This minibinder starts out as two helices joined by a long acidic loop, and it lies against a GRAM domain-containing protein from Shewanella mangrovi. All the complexes here are computer models, so the binding outcomes are predictions too, not measurements.

Target: MNMELRDGEKIVKEGPANLQRGIEAVGGKLFLTTQRLVFTSHKFNVQTGSTNIEVKNIQSCQPRWTKFLGVIPLIPNSLAVLATDGKEYCFVLYGREKWAAEIEAQKNA

Starting binder: SEEEMLMKVAKLAAKLIRKRFGLEGLEEEDEDDEELEGVDEEEFLEYFNDLTDLVLNGDPKKTYKELSKELAKLEQ

Predicted starting complex, target first:
Amino acid sequence: MNMELRDGEKIVKEGPANLQRGIEAVGGKLFLTTQRLVFTSHKFNVQTGSTNIEVKNIQSCQPRWTKFLGVIPLIPNSLAVLATDGKEYCFVLYGREKWAAEIEAQKNA
Amino acid sequence: SEEEMLMKVAKLAAKLIRKRFGLEGLEEEDEDDEELEGVDEEEFLEYFNDLTDLVLNGDPKKTYKELSKELAKLEQ
Repeated sequence: MNMELRDGEKIVKEGPANLQRGIEAVGGKLFLTTQRLVFTSHKFNVQTGSTNIEVKNIQSCQPRWTKFLGVIPLIPNSLAVLATDGKEYCFVLYGREKWAAEIEAQKNA
Repeated sequence: SEEEMLMKVAKLAAKLIRKRFGLEGLEEEDEDDEELEGVDEEEFLEYFNDLTDLVLNGDPKKTYKELSKELAKLEQ
């Protein structure tokens, strides 16, 4: 039902979000735990599964304008999470300042 | 061209999203999400995804007409 937690791992924040990949967006839920940022898709898709980012591997969080089809500005409700390996995950979500603050808190815990 | 029509439909869809949720006053230089207060988060995400699918998978001329009617309803 919920995501599977590791030993000693606790959920700190959760909420609905889209993960934007170019022109497509995938609807799901975003979880921040004491160890990870985890996105789980609503759709059944073997290849899209869950996306896991260790909090220790999060370099930065940057606000972004959400763009329809990746090109047309809509509203300022995206958060770009840059991982230390250079990958960037763009989440469309509500309350991005609170998400960023909590992610930073877990990185430094 | 097909590319021009697709972009035309996409711009209309984006305008409709902003109008539907009362967000027309936001400009790209705004970085705060304070103006999003009162927007149903799940409703926005669902509508965003529904329109994305419609634009990408629908017939562009038919979609343009459909979205134009929806926009007209919102403008009265």

The binder's first helix rests on a greasy stretch of the target made of Phe68, Leu69, Ile72 and Leu74. Its loop runs past the target's Trp65, Ile75, Arg96 and Glu97. Its second helix crosses the target's strands, from Pro16 and Asn18 over to Ile23 and Phe68.

## Candidate 1: A14L+D30S

The A14L+D30S variant should, by prediction, bind less tightly than the running best, which is the starting design. Binder Ala14, in the first helix, touches target Ile72, while the backbone of loop residue Asp30 hydrogen-bonds to target Trp65. The variant has no reliable placement, so its contacts can't be read. Leucine may be too bulky here, but the serine could also be responsible.

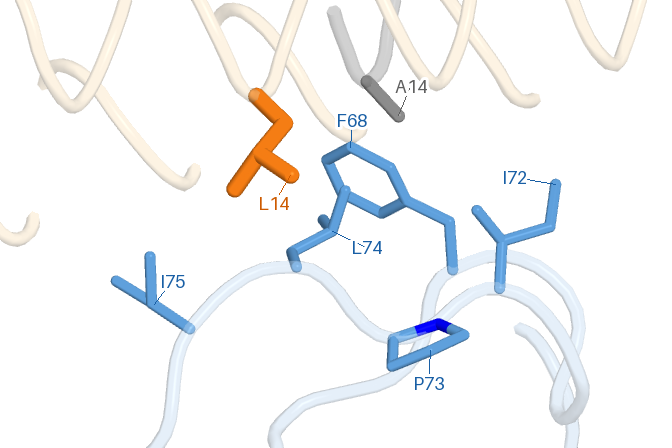
A14L beside target Phe68, Ile72 and Leu74, with the old side chain gray, the new one orange and target residues blue. Only one of the repeated predictions is pictured each time, with dashes for its possible hydrogen bonds; the discussion ignores those that don't recur across predictions.

## Candidate 2: A10L+N49M

For the A10L+N49M variant, predicted affinity falls relative to the running best. Binder Ala10 sits against target Phe68 and Leu69, and Asn49, in the second helix, hydrogen-bonds to target Asn18. Again the model settles on no trustworthy arrangement. Crowding at position 10 and loss of the asparagine's hydrogen bond are only guesses.

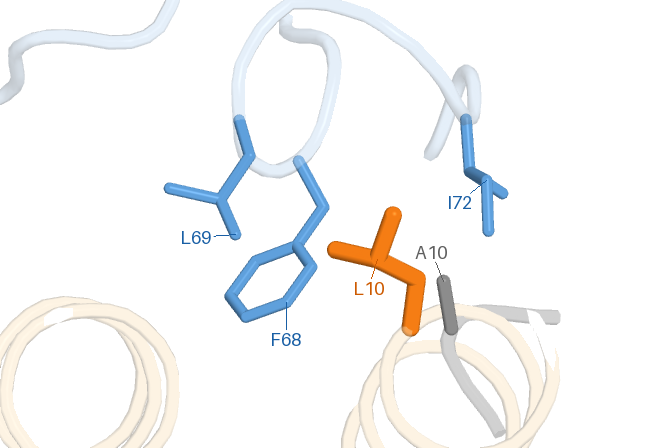
A10L near target Phe68, Leu69 and Ile72.

## Candidate 3: A14T+D33E

With A14T+D33E installed, the design is expected to be a superior binder. Thr14 keeps alanine's contact with target Ile72 and adds Leu74. In the loop, Asp33 sits close to the like-charged target Glu97, whereas Glu33 forms a salt bridge with Arg96 and hydrogen-bonds to the backbone of Gly95 and Arg96. The extra methylene seems to carry the charge to a better partner. Binder Leu45 also gains a backbone hydrogen bond to target Asn18. Either change could drive the gain, and both go into the new running best.

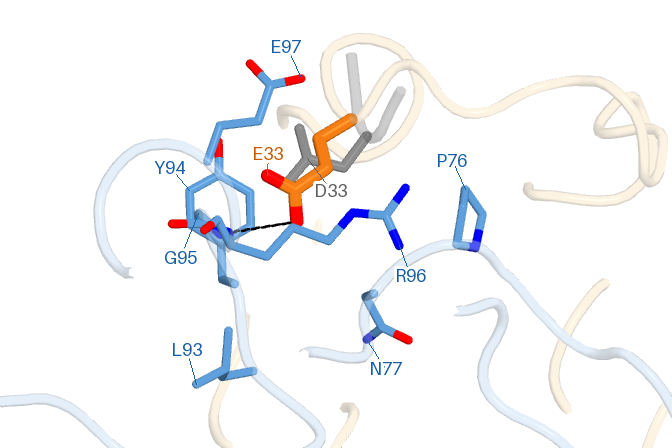
D33E beside target Gly95, Arg96 and Glu97.

## Candidate 4: T14V+N49V

What is modeled here is T14V+N49V, and it appears to enhance binding. Valine has threonine's shape with a methyl in place of the hydroxyl, and Val14 adds target Phe68 to its contacts with Ile72 and Leu74. Val49 gives up the hydrogen bond to target Asn18 and instead nestles against Asn18 and Ala25, so that bond looks dispensable. Binder Phe44 and Phe48 also pick up target Tyr94 and Gln20, respectively. Closer nonpolar packing is the likely explanation, and both valines carry forward.

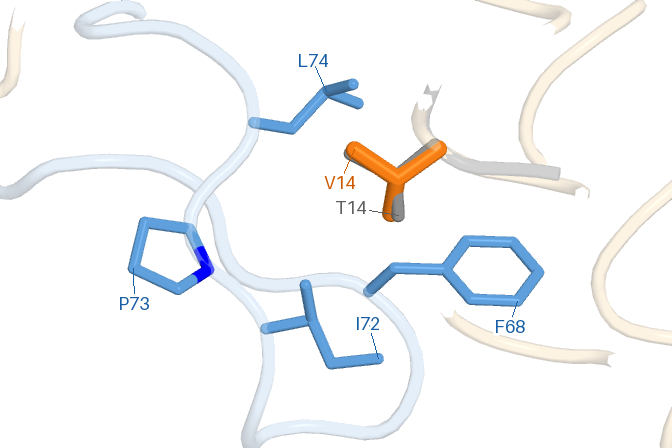
T14V among target Phe68, Ile72 and Leu74.

## Candidate 5: A13F+L45I

Next to the running best, the A13F+L45I variant is predicted to bind far worse. Binder Ala13 faces target Phe68, and Leu45, in the second helix, fits among target Pro16, Ala17, Asn18 and Val92. The variant can't be placed with confidence. A ring may not fit where alanine does, or isoleucine's branch near the backbone may disturb the second helix.

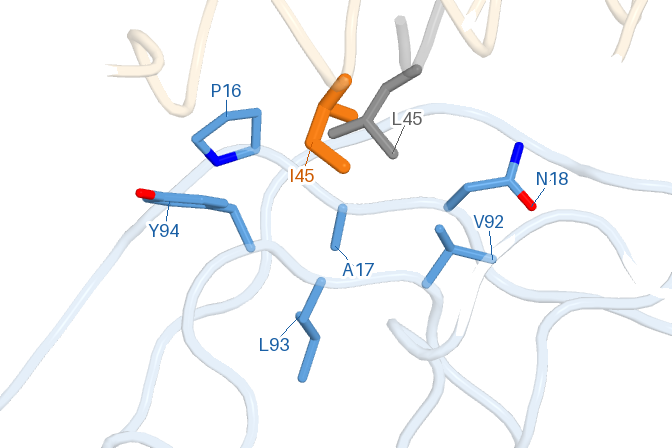
L45I near target Pro16, Ala17, Asn18 and Val92.

## Candidate 6: D30M+L45K

Flag on D30M+L45K: possible large loss of predicted affinity. Met30 loses the backbone hydrogen bond to target Trp65 and only grazes Pro76. Lys45 still meets target Asn18 and Val92 and hydrogen-bonds to the backbone of Pro16, but it drops leucine's Ala17 contact and backbone bond to Asn18. Binder Leu36 and Val39 also leave target Tyr94. Partly burying a charge is probably costly, though the loop change may contribute.

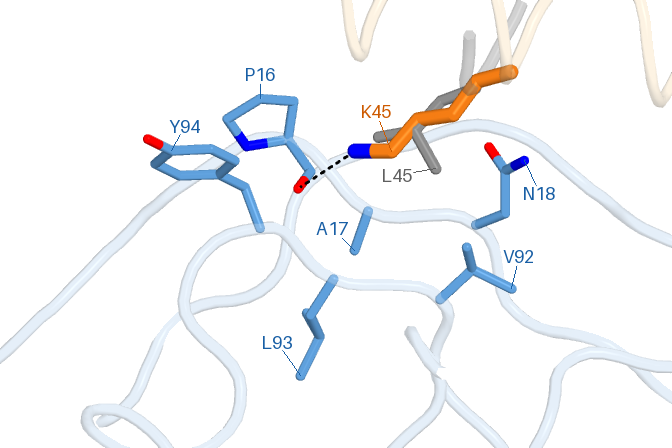
L45K near target Pro16, Asn18 and Val92.

## Candidate 7: E33N+D53G

The E33N+D53G variant should bind less tightly than the running best, according to the model. Shorter and neutral, Asn33 merely brushes target Pro76 and Arg96, without glutamate's salt bridge or hydrogen bonds. Binder Asp53 hardly reaches target Ala25, and Gly53 makes no lasting contact. The lost pairing with Arg96 is the obvious suspect, but glycine also tends to loosen a helix.

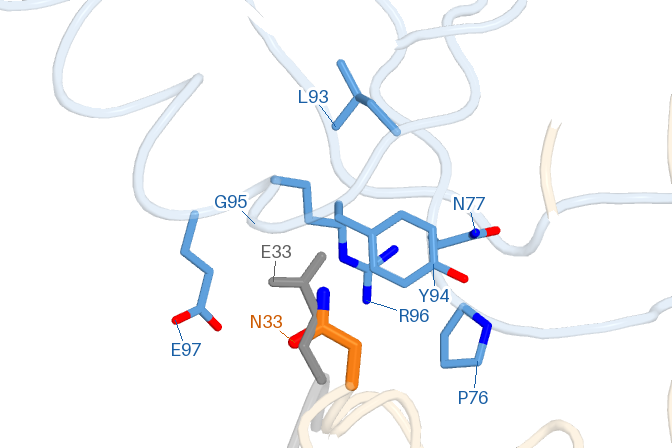
E33N near target Pro76, Gly95 and Arg96.

## Candidate 8: F44V+F48L

For the F44V+F48L variant, computed affinity falls sharply. These two rings sit a turn apart on the binder's second helix. Phe44 covers target Leu74, Ile75 and Tyr94, while Val44 retains only Tyr94. Phe48 spans target Gln20, Ala25, Thr66, Phe68 and Leu74, while Leu48 retains only Leu74. The binder's loop also sheds hydrogen bonds to Trp65, Gly95 and Arg96. Shrinking both side chains probably leaves the middle of the interface underfilled.

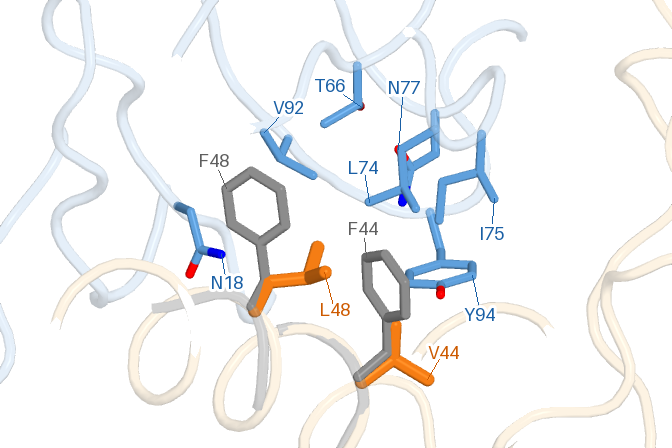
F44V and F48L near target Thr66, Leu74, Ile75 and Tyr94.

## Candidate 9: D30E+F44R

With D30E+F44R installed, the design is predicted to be a much inferior binder. Glu30 loses the backbone bond to target Trp65 and finds no stable replacement. Arg44 only skims target Ile75, Asn77 and Tyr94, and the ring's contact with Leu74 is gone. The binder's loop loosens around Arg96 too. A charged group seems a poor match for this greasy patch, although even a mild change at position 30 might reshape the loop.

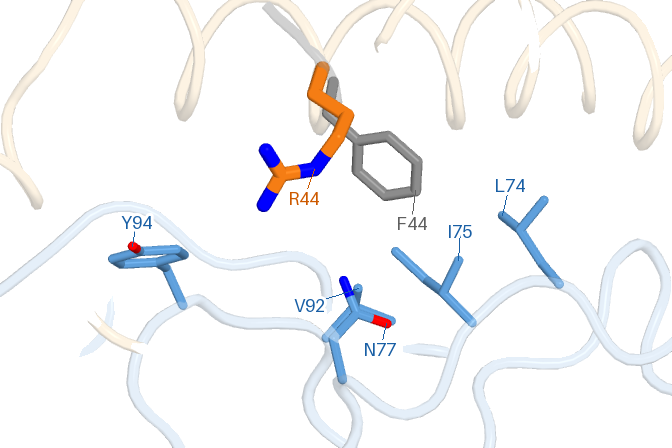
F44R near target Leu74, Ile75, Asn77 and Tyr94.

## Candidate 10: E33K+F44N

The model of E33K+F44N suggests severely impaired binding. Lys33 puts a positive charge where glutamate pairs with target Arg96, and it holds on to nothing. Asn44 touches and hydrogen-bonds to target Tyr94 but abandons Leu74 and Ile75. One new polar bond apparently can't make up for losing both a salt bridge and the ring's packing.

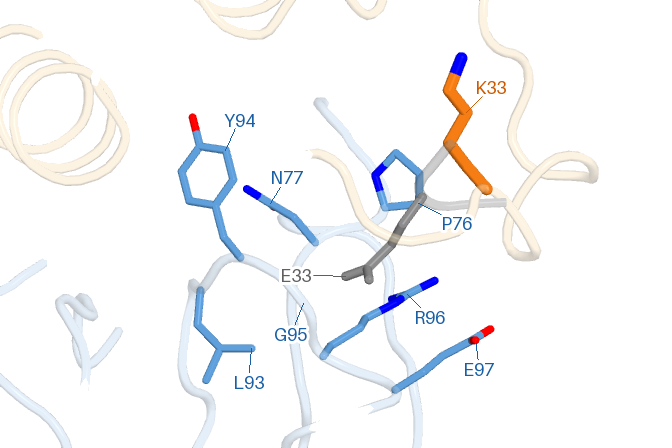
E33K near target Gly95, Arg96 and Glu97.

## Candidate 11: R18K+F48R

Next to the running best, the R18K+F48R variant is expected to bind about equally well. In the first helix, Lys18 stays against target Leu74 but loses arginine's hydrogen bond to its backbone. Arg48 keeps the ring's contacts with target Thr66 and Leu74 and hydrogen-bonds to Asn18 and Gln20. Meanwhile, binder Thr52 takes up Ala25 and Phe68, which position 48 has released. Arginine may work here because its stem can pack while its tip finds polar partners. With no net gain, neither change is kept.

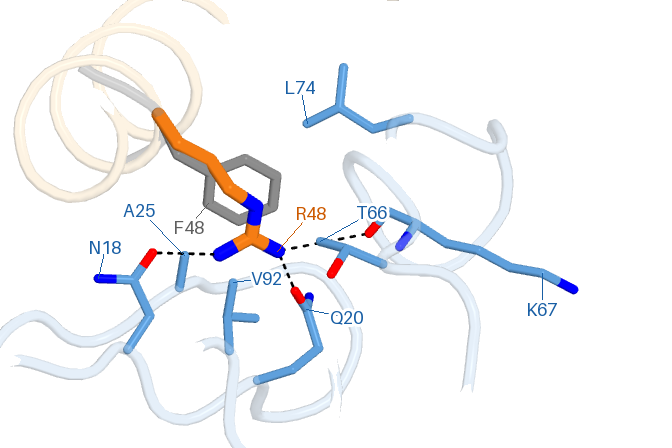
F48R near target Asn18, Gln20, Thr66 and Leu74.

## Candidate 12: E29G+L56R

Flag on E29G+L56R: possible gain in predicted affinity. Binder Glu29 has no persistent partner, and Gly29 just brushes target Trp65. On the second helix, Leu56 touches target Ile23, Glu24 and Leu69. Arg56 lets go of Leu69 but keeps the other two and adds a salt bridge with Glu24. That pairing plausibly outweighs a few small losses elsewhere, though glycine could also help by relaxing the acidic loop. Both changes join the running best.

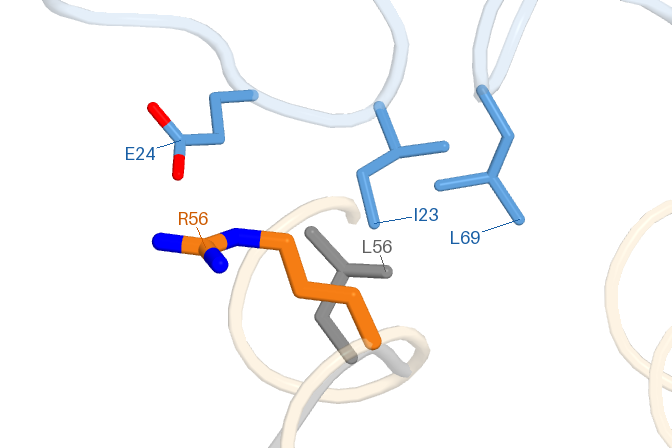
L56R beside target Ile23, Glu24 and Leu69.

## Candidate 13: L45F+V55M

The L45F+V55M variant should bind much less tightly than the running best, going by the prediction. Phe45 keeps leucine's neighbors and adds target Leu93, while Met55 adds target Leu69 to valine's Phe68 contact. However, position 45 loses its backbone bond to Asn18, and binder Glu41 and Val49 lose target Pro16 and Asn18, respectively. The larger side chains may be propping the helix away from the strand.

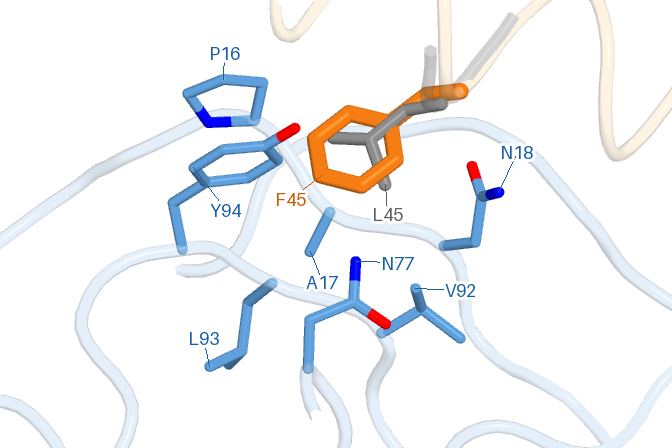
L45F near target Pro16, Asn18, Val92 and Leu93.

## Candidate 14: A10E+L23W

For the A10E+L23W variant, predicted affinity falls. Glu10 trades alanine's contact with target Phe68 for Leu69 and Ile72, placing an acid among nonpolar side chains. In the binder's loop, Trp23 meets target Ile75 just as leucine does, with no new partner for its bulk. The cost of shielding that acid from water may explain the drop, but the contacts don't settle it.

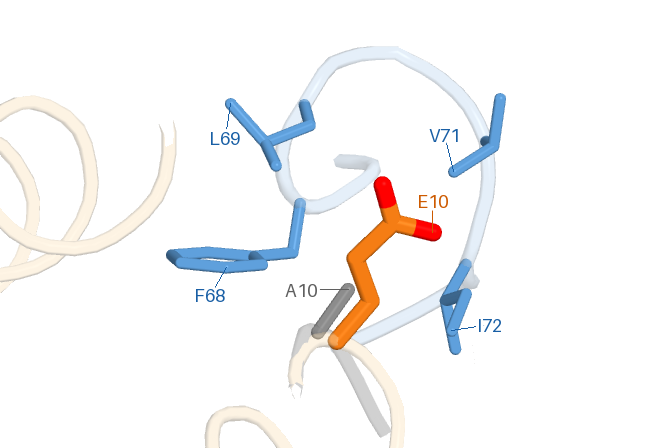
A10E near target Phe68, Leu69 and Ile72.

## Candidate 15: L45I+D53Q

With L45I+D53Q installed, the design is expected to be a far inferior binder. Ile45 reaches only target Pro16 and Ala17, losing Val92 and Asn18 along with the backbone bond. Gln53 gives up only a faint touch on target Ala25. Since L45I also appears in candidate 5, leucine's particular shape probably matters, although isoleucine is never tested alone.

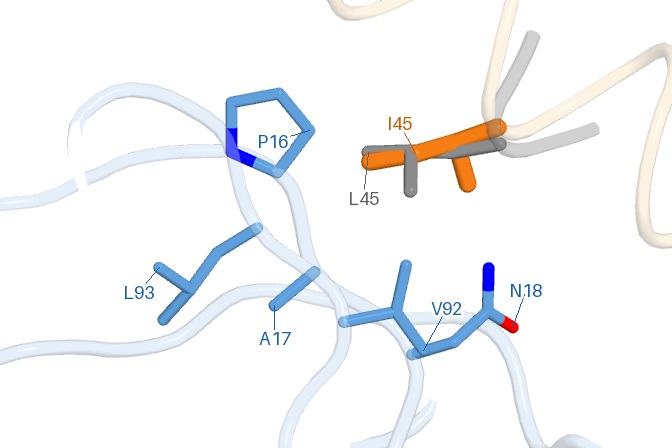
L45I near target Pro16, Ala17, Asn18 and Val92.

## Candidate 16: V14N+T52Y

Modeling V14N+T52Y points to strongly impaired binding. Asn14 hydrogen-bonds to the backbone of target Pro73 and stays by Ile72 and Leu74, but it loses Phe68. Tyr52 extends well beyond threonine's Ala25 contact, reaching target Ile23, Glu24, Phe68 and Leu69. Yet binder Ala10, Phe44 and Phe48 lose target Phe68, Leu74 and Ala25, respectively. The amide may be too polar for its site, and the ring may displace its neighbors.

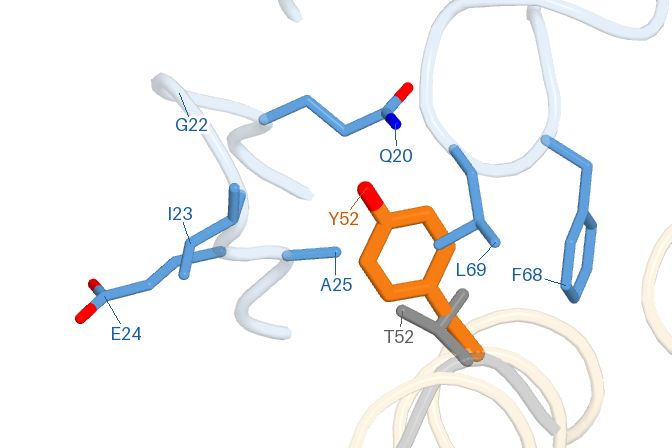
T52Y near target Ile23, Glu24, Ala25, Phe68 and Leu69.

## What the target wants

The best design overall is candidate 12, which differs from the start by A14V+E29G+D33E+N49V+L56R. It is predicted to bind far better than the start, with a confidently modeled interface.

Final binder: SEEEMLMKVAKLAVKLIRKRFGLEGLEEGDEDEEELEGVDEEEFLEYFVDLTDLVRNGDPKKTYKELSKELAKLEQ

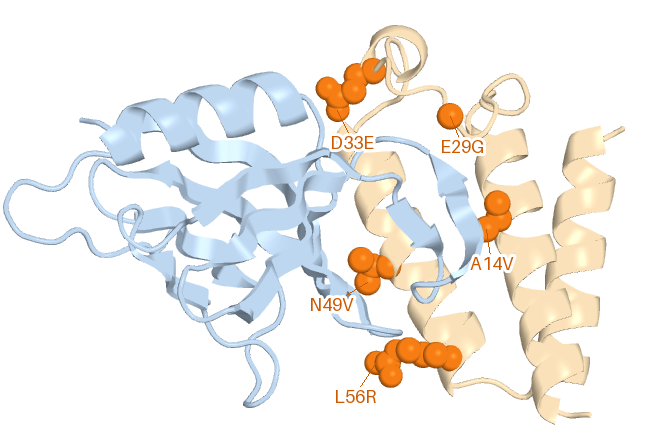
The final complex, with the target pale blue, the binder pale orange and side chains that differ from the start as orange spheres.

Because the changes come in pairs, each positional preference is an inference. The predictions favor a closely fitted nonpolar center. On the binder, that means a compact valine at 14 against target Phe68, Ile72 and Leu74, phenylalanine at 44 over Leu74 and Ile75, leucine at 45 among Pro16, Ala17, Asn18 and Val92, and valine at 49. Position 48 seems to need reach, supplied by phenylalanine or possibly arginine.

Around that center, the predictions favor long charged side chains with a partner: binder Glu33 for target Arg96, and binder Arg56 for target Glu24. They also favor keeping binder Asp30, since every replacement appears in a variant predicted to be weaker.

They disfavor extra bulk at binder positions 10, 13 and 52, an acid at 10, leucine or asparagine at 14, small or polar residues at 44, and every substitute tried at 45. A bigger side chain that touches more of this target is often no help when its neighbors lose their own contacts.